Side-chain variation in a nanobody directed at a DUF6984 domain-containing protein

The target is a DUF6984 domain-containing protein from Chitinophagaceae: MARPIKEEERALIAYLLTKVKDGQRYAIPDDVESLGEAGIQFTQKGEHAADLVEAEYTDSDGRAVFITLTANDAGALYELDLWKVDFSRLQSYPTPGEIRFEE

The starting nanobody, numbered sequentially rather than by an antibody scheme, is: QVQLVETGGGLVQPGGSLRLSCTASGFIPFIRQENWVRQAPGKGLEWLSSIAAKTGRTLYADSVKGRFTISRDNAKNTLYLQMNSLQPDDTAVYFCAKRPLLRRGGPRLYWGQGTQVTVSS

Predicted starting complex, target first:
Amino acid sequence: MARPIKEEERALIAYLLTKVKDGQRYAIPDDVESLGEAGIQFTQKGEHAADLVEAEYTDSDGRAVFITLTANDAGALYELDLWKVDFSRLQSYPTPGEIRFEE
Amino acid sequence: QVQLVETGGGLVQPGGSLRLSCTASGFIPFIRQENWVRQAPGKGLEWLSSIAAKTGRTLYADSVKGRFTISRDNAKNTLYLQMNSLQPDDTAVYFCAKRPLLRRGGPRLYWGQGTQVTVSS
Repeated sequence: MARPIKEEERALIAYLLTKVKDGQRYAIPDDVESLGEAGIQFTQKGEHAADLVEAEYTDSDGRAVFITLTANDAGALYELDLWKVDFSRLQSYPTPGEIRFEE
Repeated sequence: QVQLVETGGGLVQPGGSLRLSCTASGFIPFIRQENWVRQAPGKGLEWLSSIAAKTGRTLYADSVKGRFTISRDNAKNTLYLQMNSLQPDDTAVYFCAKRPLLRRGGPRLYWGQGTQVTVSS
């Protein structure tokens, strides 16, 4: 069941895509499904095929949060996954300036 | 169903060391992070350490930083926790937990059965 994408989610995804080769080719849907507490399932179609970018930030309580943006086997956005290391609730959604990238 | 099995627990004196191992019965595609957590008697779950599957980056709770080391042997599909300088308040059941790519209807974490660690003089 879809819901409107939040402005903070769109901003994060757009920023992550600037780090992806040819990232502008990926459309960001206006309607998404929630994945866990803070993540997004962009589509139920297809299967995971690629991790486009992996990143992290430090939540306001000092805990690390890992971020992965993925694509399916049809070349569309698949998931945005945010996972906090201590399993606690996310306190603050990340802004682009807070993001660190892994090689 | 994938099963995780922890081994290496036991009774140890204060100041001692143990190495815990965690093995999986099968392949879990797209594991993103592997974790150690513990539960002391009468307390909730306490996250101890994580290792990112792709990069190998490690993170530690302050309570164990410098004493515990998480590592992984990919050839053996085995996750380890080296625990040094153990003290009585490290007494707990220790679990490994593996976070897969989340899927609708799938598990958020795979859990092991746990292994008891008791630190007592």

All structures and binding effects described here are computed, and none has been measured.

The first variant, R57G, removes a CDR2 arginine that forms a salt bridge with target Glu56 while lying near target Arg100. Compared with the starting design, it is predicted to reduce affinity. No reliable bound pose emerges, which suggests that the ion pair outweighs the neighbouring repulsion, although glycine may also loosen the loop.

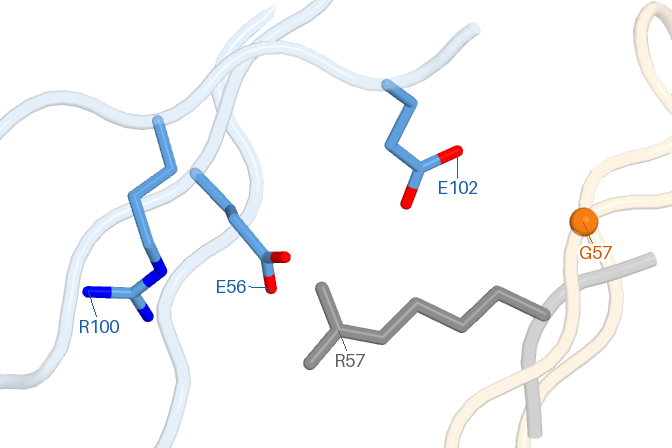
R57G is shown with the old side chain in gray, the new residue in orange, and target Glu56, Arg100 and Glu102 in blue. Here and below, any dashes link polar atoms that lie close in one sampled model; a bond that most other predictions lack is treated as absent in the text.

F30G+R99F alters CDR1 Phe30, which rests against target His48, and CDR3 Arg99, which pairs with target Asp81 and lies against target Trp83. If these mutations are introduced, the computed verdict is impaired binding. The nanobody cannot be placed with confidence, and either the missing ring or the missing charge could be responsible.

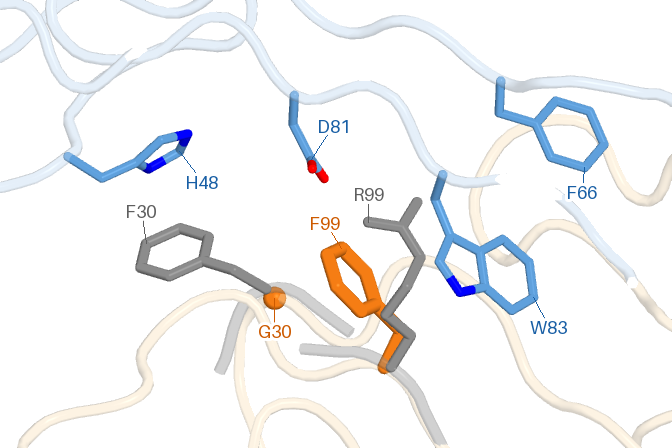
F30G+R99F is overlaid on the earlier pose, beside target His48, Asp81 and Trp83.

K54E+R99V reverses the charge of CDR2 Lys54, the partner of target Glu54, and again replaces the arginine facing target Asp81 and Trp83. Where these mutations are made, modelled affinity slips. The pose is uncertain, plausibly because one ion pair disappears and another becomes a repulsion.

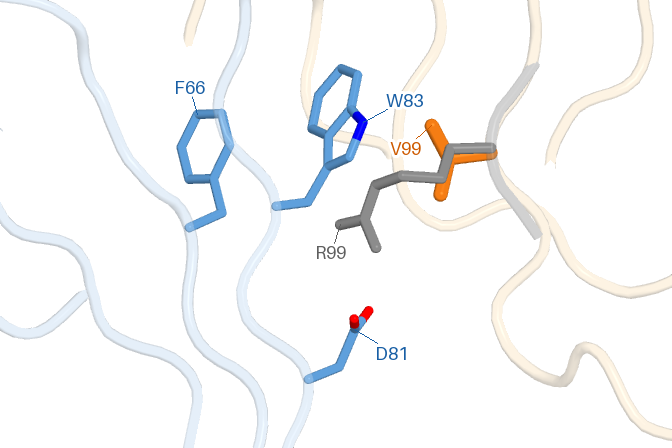
R99V is overlaid on the earlier pose, beside target Phe66, Asp81 and Trp83.

R32Q+L102F+L109E changes CDR1 Arg32, which touches target Thr68 and pairs with target Glu79, along with CDR3 Leu102 and Leu109, which meet target Leu35 and Phe87 respectively. There is reason to expect weaker binding. No dependable complex results; placing a carboxylate against an aromatic ring may be costly, but the mutations cannot be separated.

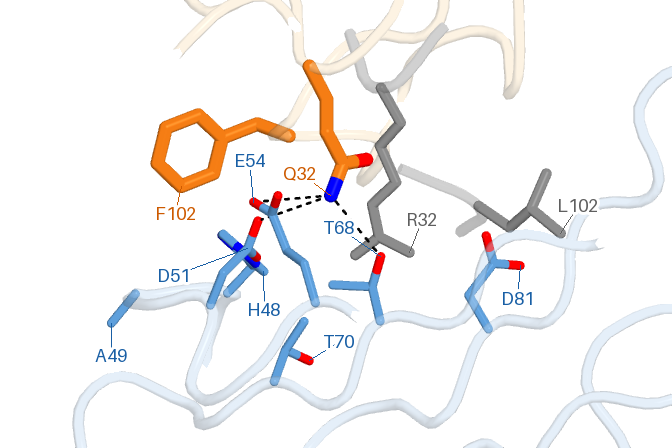
R32Q+L102F appears with target His48, Asp51, Glu54 and Thr68.

F30R+R108A+L109K replaces the nanobody's Phe30 at target His48, its Leu109 at target Phe87, and CDR3 Arg108, which only grazes target Gly36 and Glu37. Against the starting design, still the incumbent, it is predicted to reduce affinity. The binding mode is unresolved, perhaps because charged groups substitute poorly for nonpolar packing.

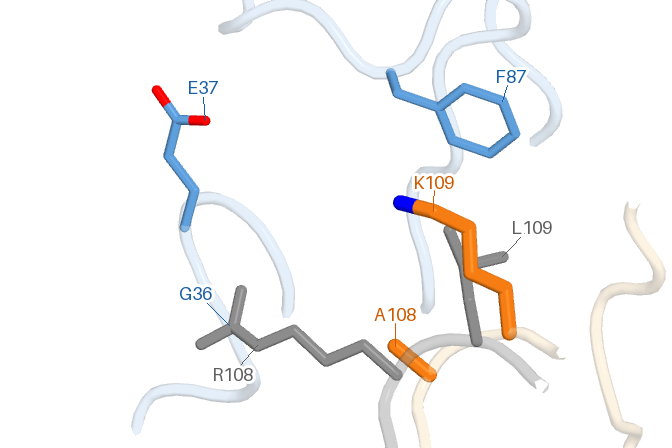
R108A+L109K appears with target Gly36, Glu37 and Phe87.

R99Y+P100A exchanges the arginine at target Asp81 and Trp83 and the adjacent CDR3 proline, which has no lasting target contact. With this pair introduced, the predicted verdict is improvement, and the variant becomes the incumbent. Tyr99 hydrogen-bonds to Asp81 and packs against both target residues. Nanobody Leu101 gains a backbone hydrogen bond to target His48 and packing against target Thr68 and Asp81, while nanobody Arg32 and Leu102 release target Glu79 and Leu35. The hydroxyl may stand in for the charge, and alanine may let the loop resettle.

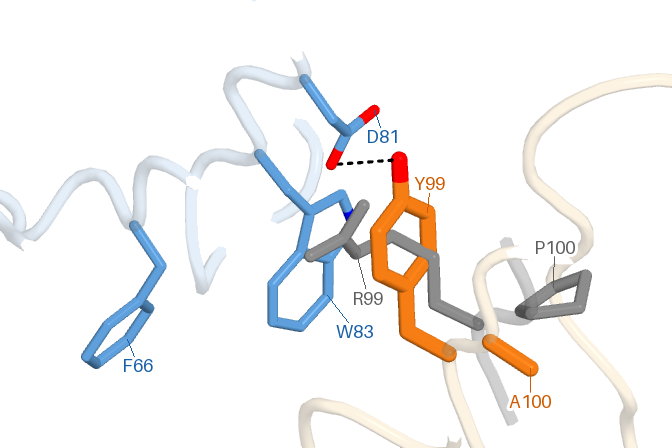
R99Y+P100A is shown beside target Phe66, Asp81 and Trp83.

F30H puts an imidazole in place of the phenyl ring against target His48. Where it is made, computed affinity falls. His30 holds no steady contact, and nanobody Leu101 loses its hydrogen bond to His48, so the larger ring probably supports this part of the interface.

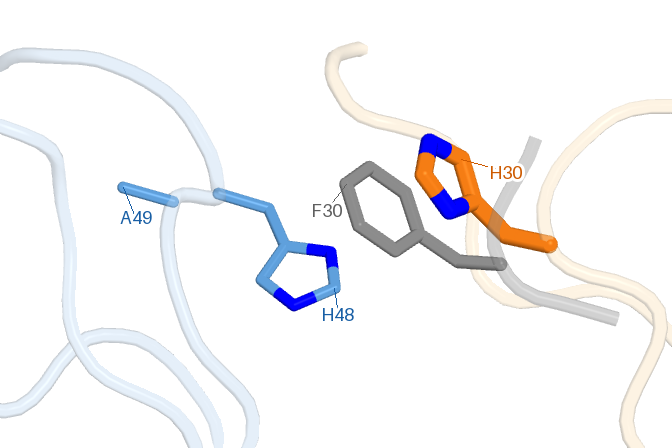
F30H is shown beside target His48 and Ala49.

R32K shortens the CDR1 arginine, which now pairs with target Asp51 and touches target Thr68. There is reason to expect stronger binding, and the mutation is carried forward. Lys32 keeps those contacts and adds a salt bridge to target Glu54, suggesting that its compact ammonium group fits better between the carboxylates.

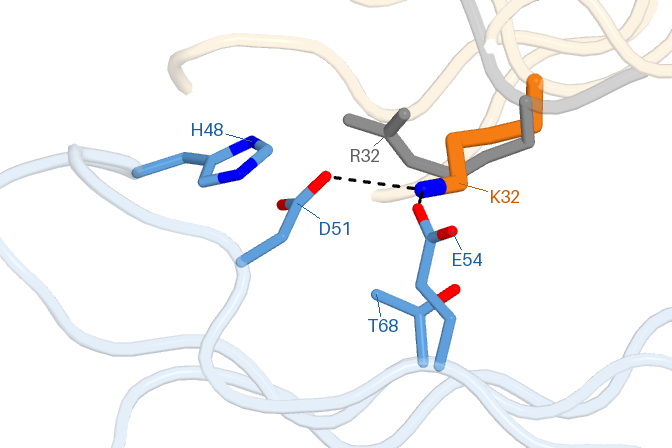
R32K appears among target His48, Asp51, Glu54 and Thr68.

K32F+R57N+P107M replaces that lysine at target Asp51, Glu54 and Thr68, the arginine at target Glu56, and a CDR3 proline lying against target Leu35. Compared with the incumbent, it is predicted to reduce affinity greatly. No credible pose remains. Losing salt bridges in CDR1 and CDR2 together is a likely cause, though the methionine may contribute.

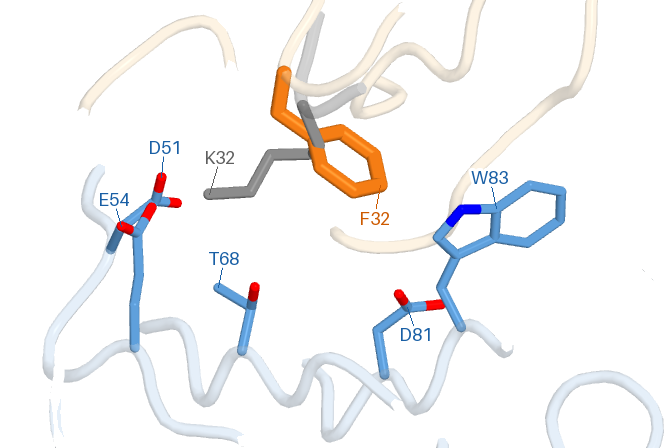
K32F is overlaid on the earlier pose, beside target Asp51, Glu54 and Thr68.

I31L+N35M alters Ile31, which has no stable target contact, and Asn35, which touches target Phe87, both in CDR1. If the pair is introduced, binding is expected to improve, and this variant becomes the incumbent. Leu31 remains uninvolved, whereas Met35 spans target Trp83 and Phe87, and the backbone of nanobody Leu102 gains a hydrogen bond to target His48. Fuller packing on the aromatic patch is a plausible explanation, but an indirect effect of Leu31 is not excluded.

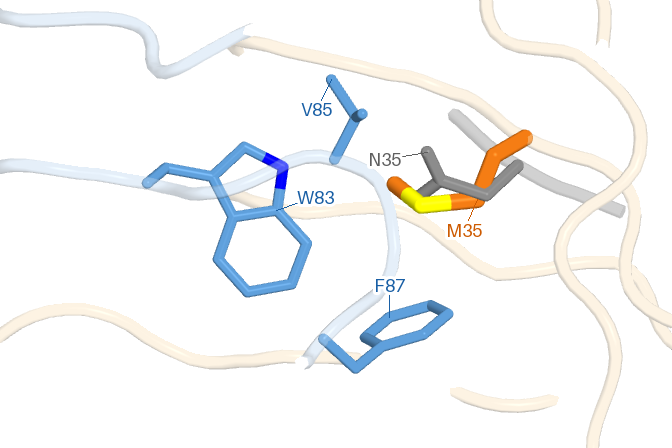
N35M is shown beside target Trp83, Val85 and Phe87.

R57H+L109V changes the arginine now paired with target Glu56 and Glu102, and the leucine against target Trp83 and Phe87. With these mutations, modelled affinity declines. His57 makes no persistent contact and Val109 reaches only Phe87. Nanobody Lys32 also loses a hydrogen bond to target Thr68, while CDR3 Arg104 gains one to the backbone of target Gly46. Both replacements seem too short, and histidine is mostly uncharged.

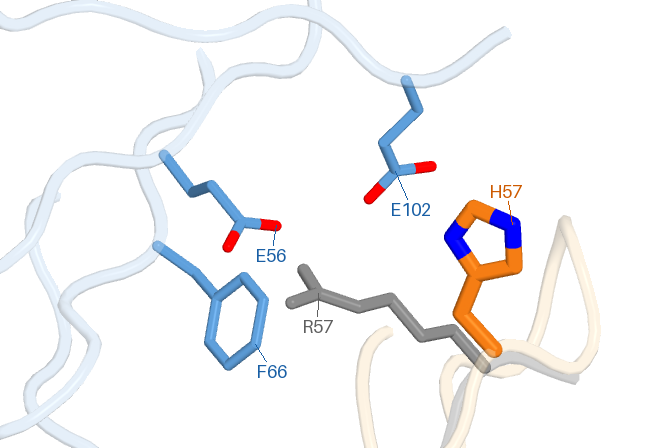
R57H appears with target Glu56, Phe66 and Glu102.

L102N+R104Y alters the leucine whose backbone bonds to target His48 and the arginine that packs and pairs with target Glu47. There is reason to expect that it weakens binding. Asn102 only brushes His48, and Tyr104 keeps the packing without the salt bridge. Packing elsewhere on target His48 and Glu102 is also lost, and new polar contacts from nanobody Arg103 and Gly106 apparently do not compensate.

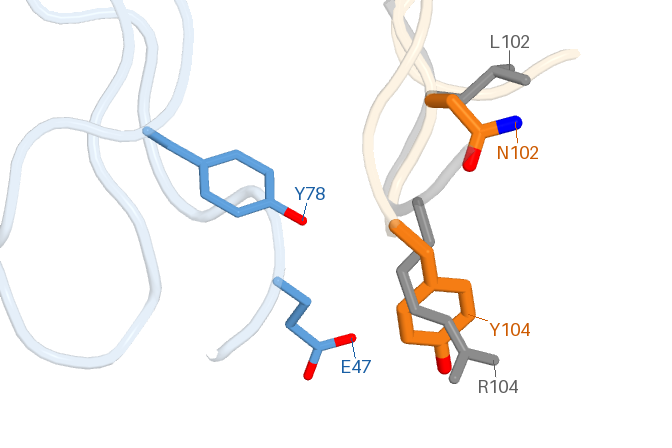
L102N+R104Y is shown beside target Glu47 and Tyr78.

F30H is next made in the current incumbent, where Phe30 touches target His48 and Ala49. It is predicted to reduce affinity. His30 does pack against His48 here, but the Ala49 contact and the backbone hydrogen bond from nanobody Leu102 disappear, again suggesting that this ring influences how CDR3 sits.

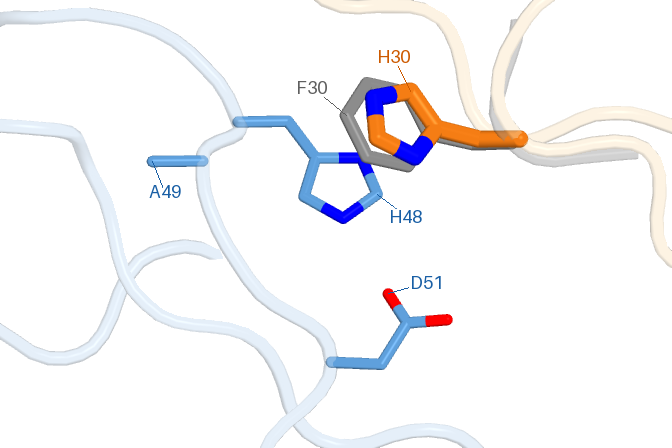
F30H appears with target His48, Ala49 and Asp51.

T55H+L102N+P107D changes CDR2 Thr55, which touches target Glu102, and the CDR3 residues at target His48 and Leu35. If it is introduced, the computed verdict is essentially no change, and the incumbent stays. His55 preserves its contact, while Asn102 and Asp107 disengage. Nanobody Arg104 gains hydrogen bonds to target Gln44, Gly46 and Tyr78, which may offset the backbone bonds lost at His48.

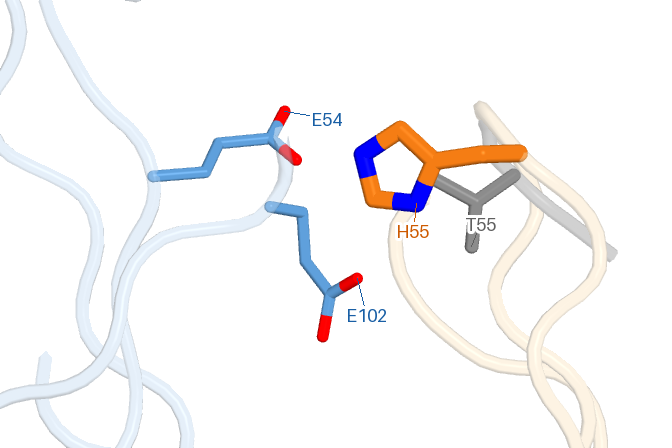
T55H is shown beside target Glu54 and Glu102.

K32R+M35N restores the starting residues in place of the lysine at target Asp51, Glu54 and Thr68 and the methionine at target Trp83 and Phe87. Where both are restored, predicted affinity drops steeply. Arg32 retains only Asp51, and Asn35 only Trp83. The result agrees with the earlier preference for lysine, although reduced aromatic packing may add to the loss.

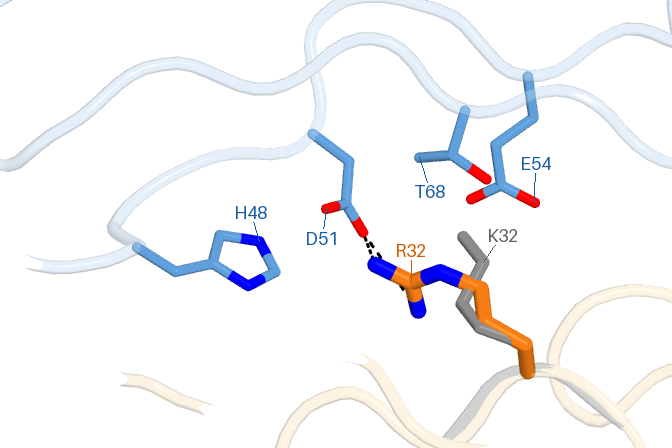
K32R appears among target His48, Asp51, Glu54 and Thr68.

F30Y+M35N+Y99K changes the phenylalanine at target His48 and Ala49, the methionine at target Trp83 and Phe87, and the tyrosine at target Asp81 and Trp83. There is reason to expect stronger binding, and all three mutations are kept. Tyr30 packs against His48 and hydrogen-bonds to its backbone, Lys99 forms a salt bridge with Asp81 while lying against Trp83, and Asn35 touches only Phe87. Nanobody Ala97 gains packing on target Phe87, and nanobody Leu102 on target Leu35 and Gln41, while some packing on target Thr68, Phe66 and Glu102 is lost. The new polar contacts plausibly outweigh these losses, but no single mutation can be credited.

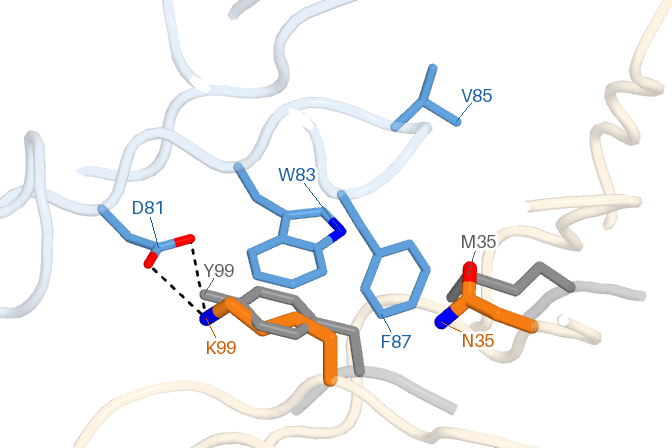
M35N+Y99K is shown beside target Asp81, Trp83, Val85 and Phe87.

This last variant is the best overall and is predicted to bind far better than the start, with a confidently modelled interface. It carries F30Y+I31L+R32K+R99K+P100A, and its sequence is: QVQLVETGGGLVQPGGSLRLSCTASGFIPYLKQENWVRQAPGKGLEWLSSIAAKTGRTLYADSVKGRFTISRDNAKNTLYLQMNSLQPDDTAVYFCAKKALLRRGGPRLYWGQGTQVTVSS

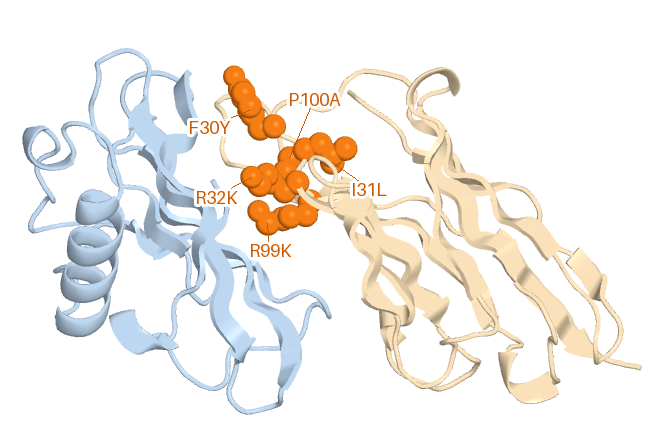
The whole final complex shows the target in pale blue, the nanobody in pale orange, and side chains that differ from the start as orange spheres.

The predictions favor a binder that meets this target's acidic residues with positive side chains. On the target's strands, Asp51 and Glu54 take lysine at binder position 32, Glu54 also takes lysine at 54, Glu56 takes arginine at 57, and Asp81 takes lysine at 99 and arginine at 108. Target Glu47, in a loop, takes arginine at 104. Tyrosine is also accommodated at 99, probably because it can still hydrogen-bond. Single mutations support lysine over arginine at 32 and the retention of Arg57, whereas the other assignments rest on combined mutations or modelled contacts.

The predictions also favor a large aromatic ring at position 30 against target His48, and nonpolar cover for target Trp83, Val85 and Phe87, supplied by nanobody Leu109 and framework Val37, Trp47 and Trp111. Leucines at 59, 101 and 102 extend the packing across the strands, while position 35 accommodates asparagine or methionine according to context. Histidine at 30 and shorter, neutral residues at 57 are disfavored. So, less certainly, are an acid at 54, uncharged residues at 32 or 104, purely nonpolar residues at 99, and charged or smaller residues at 109.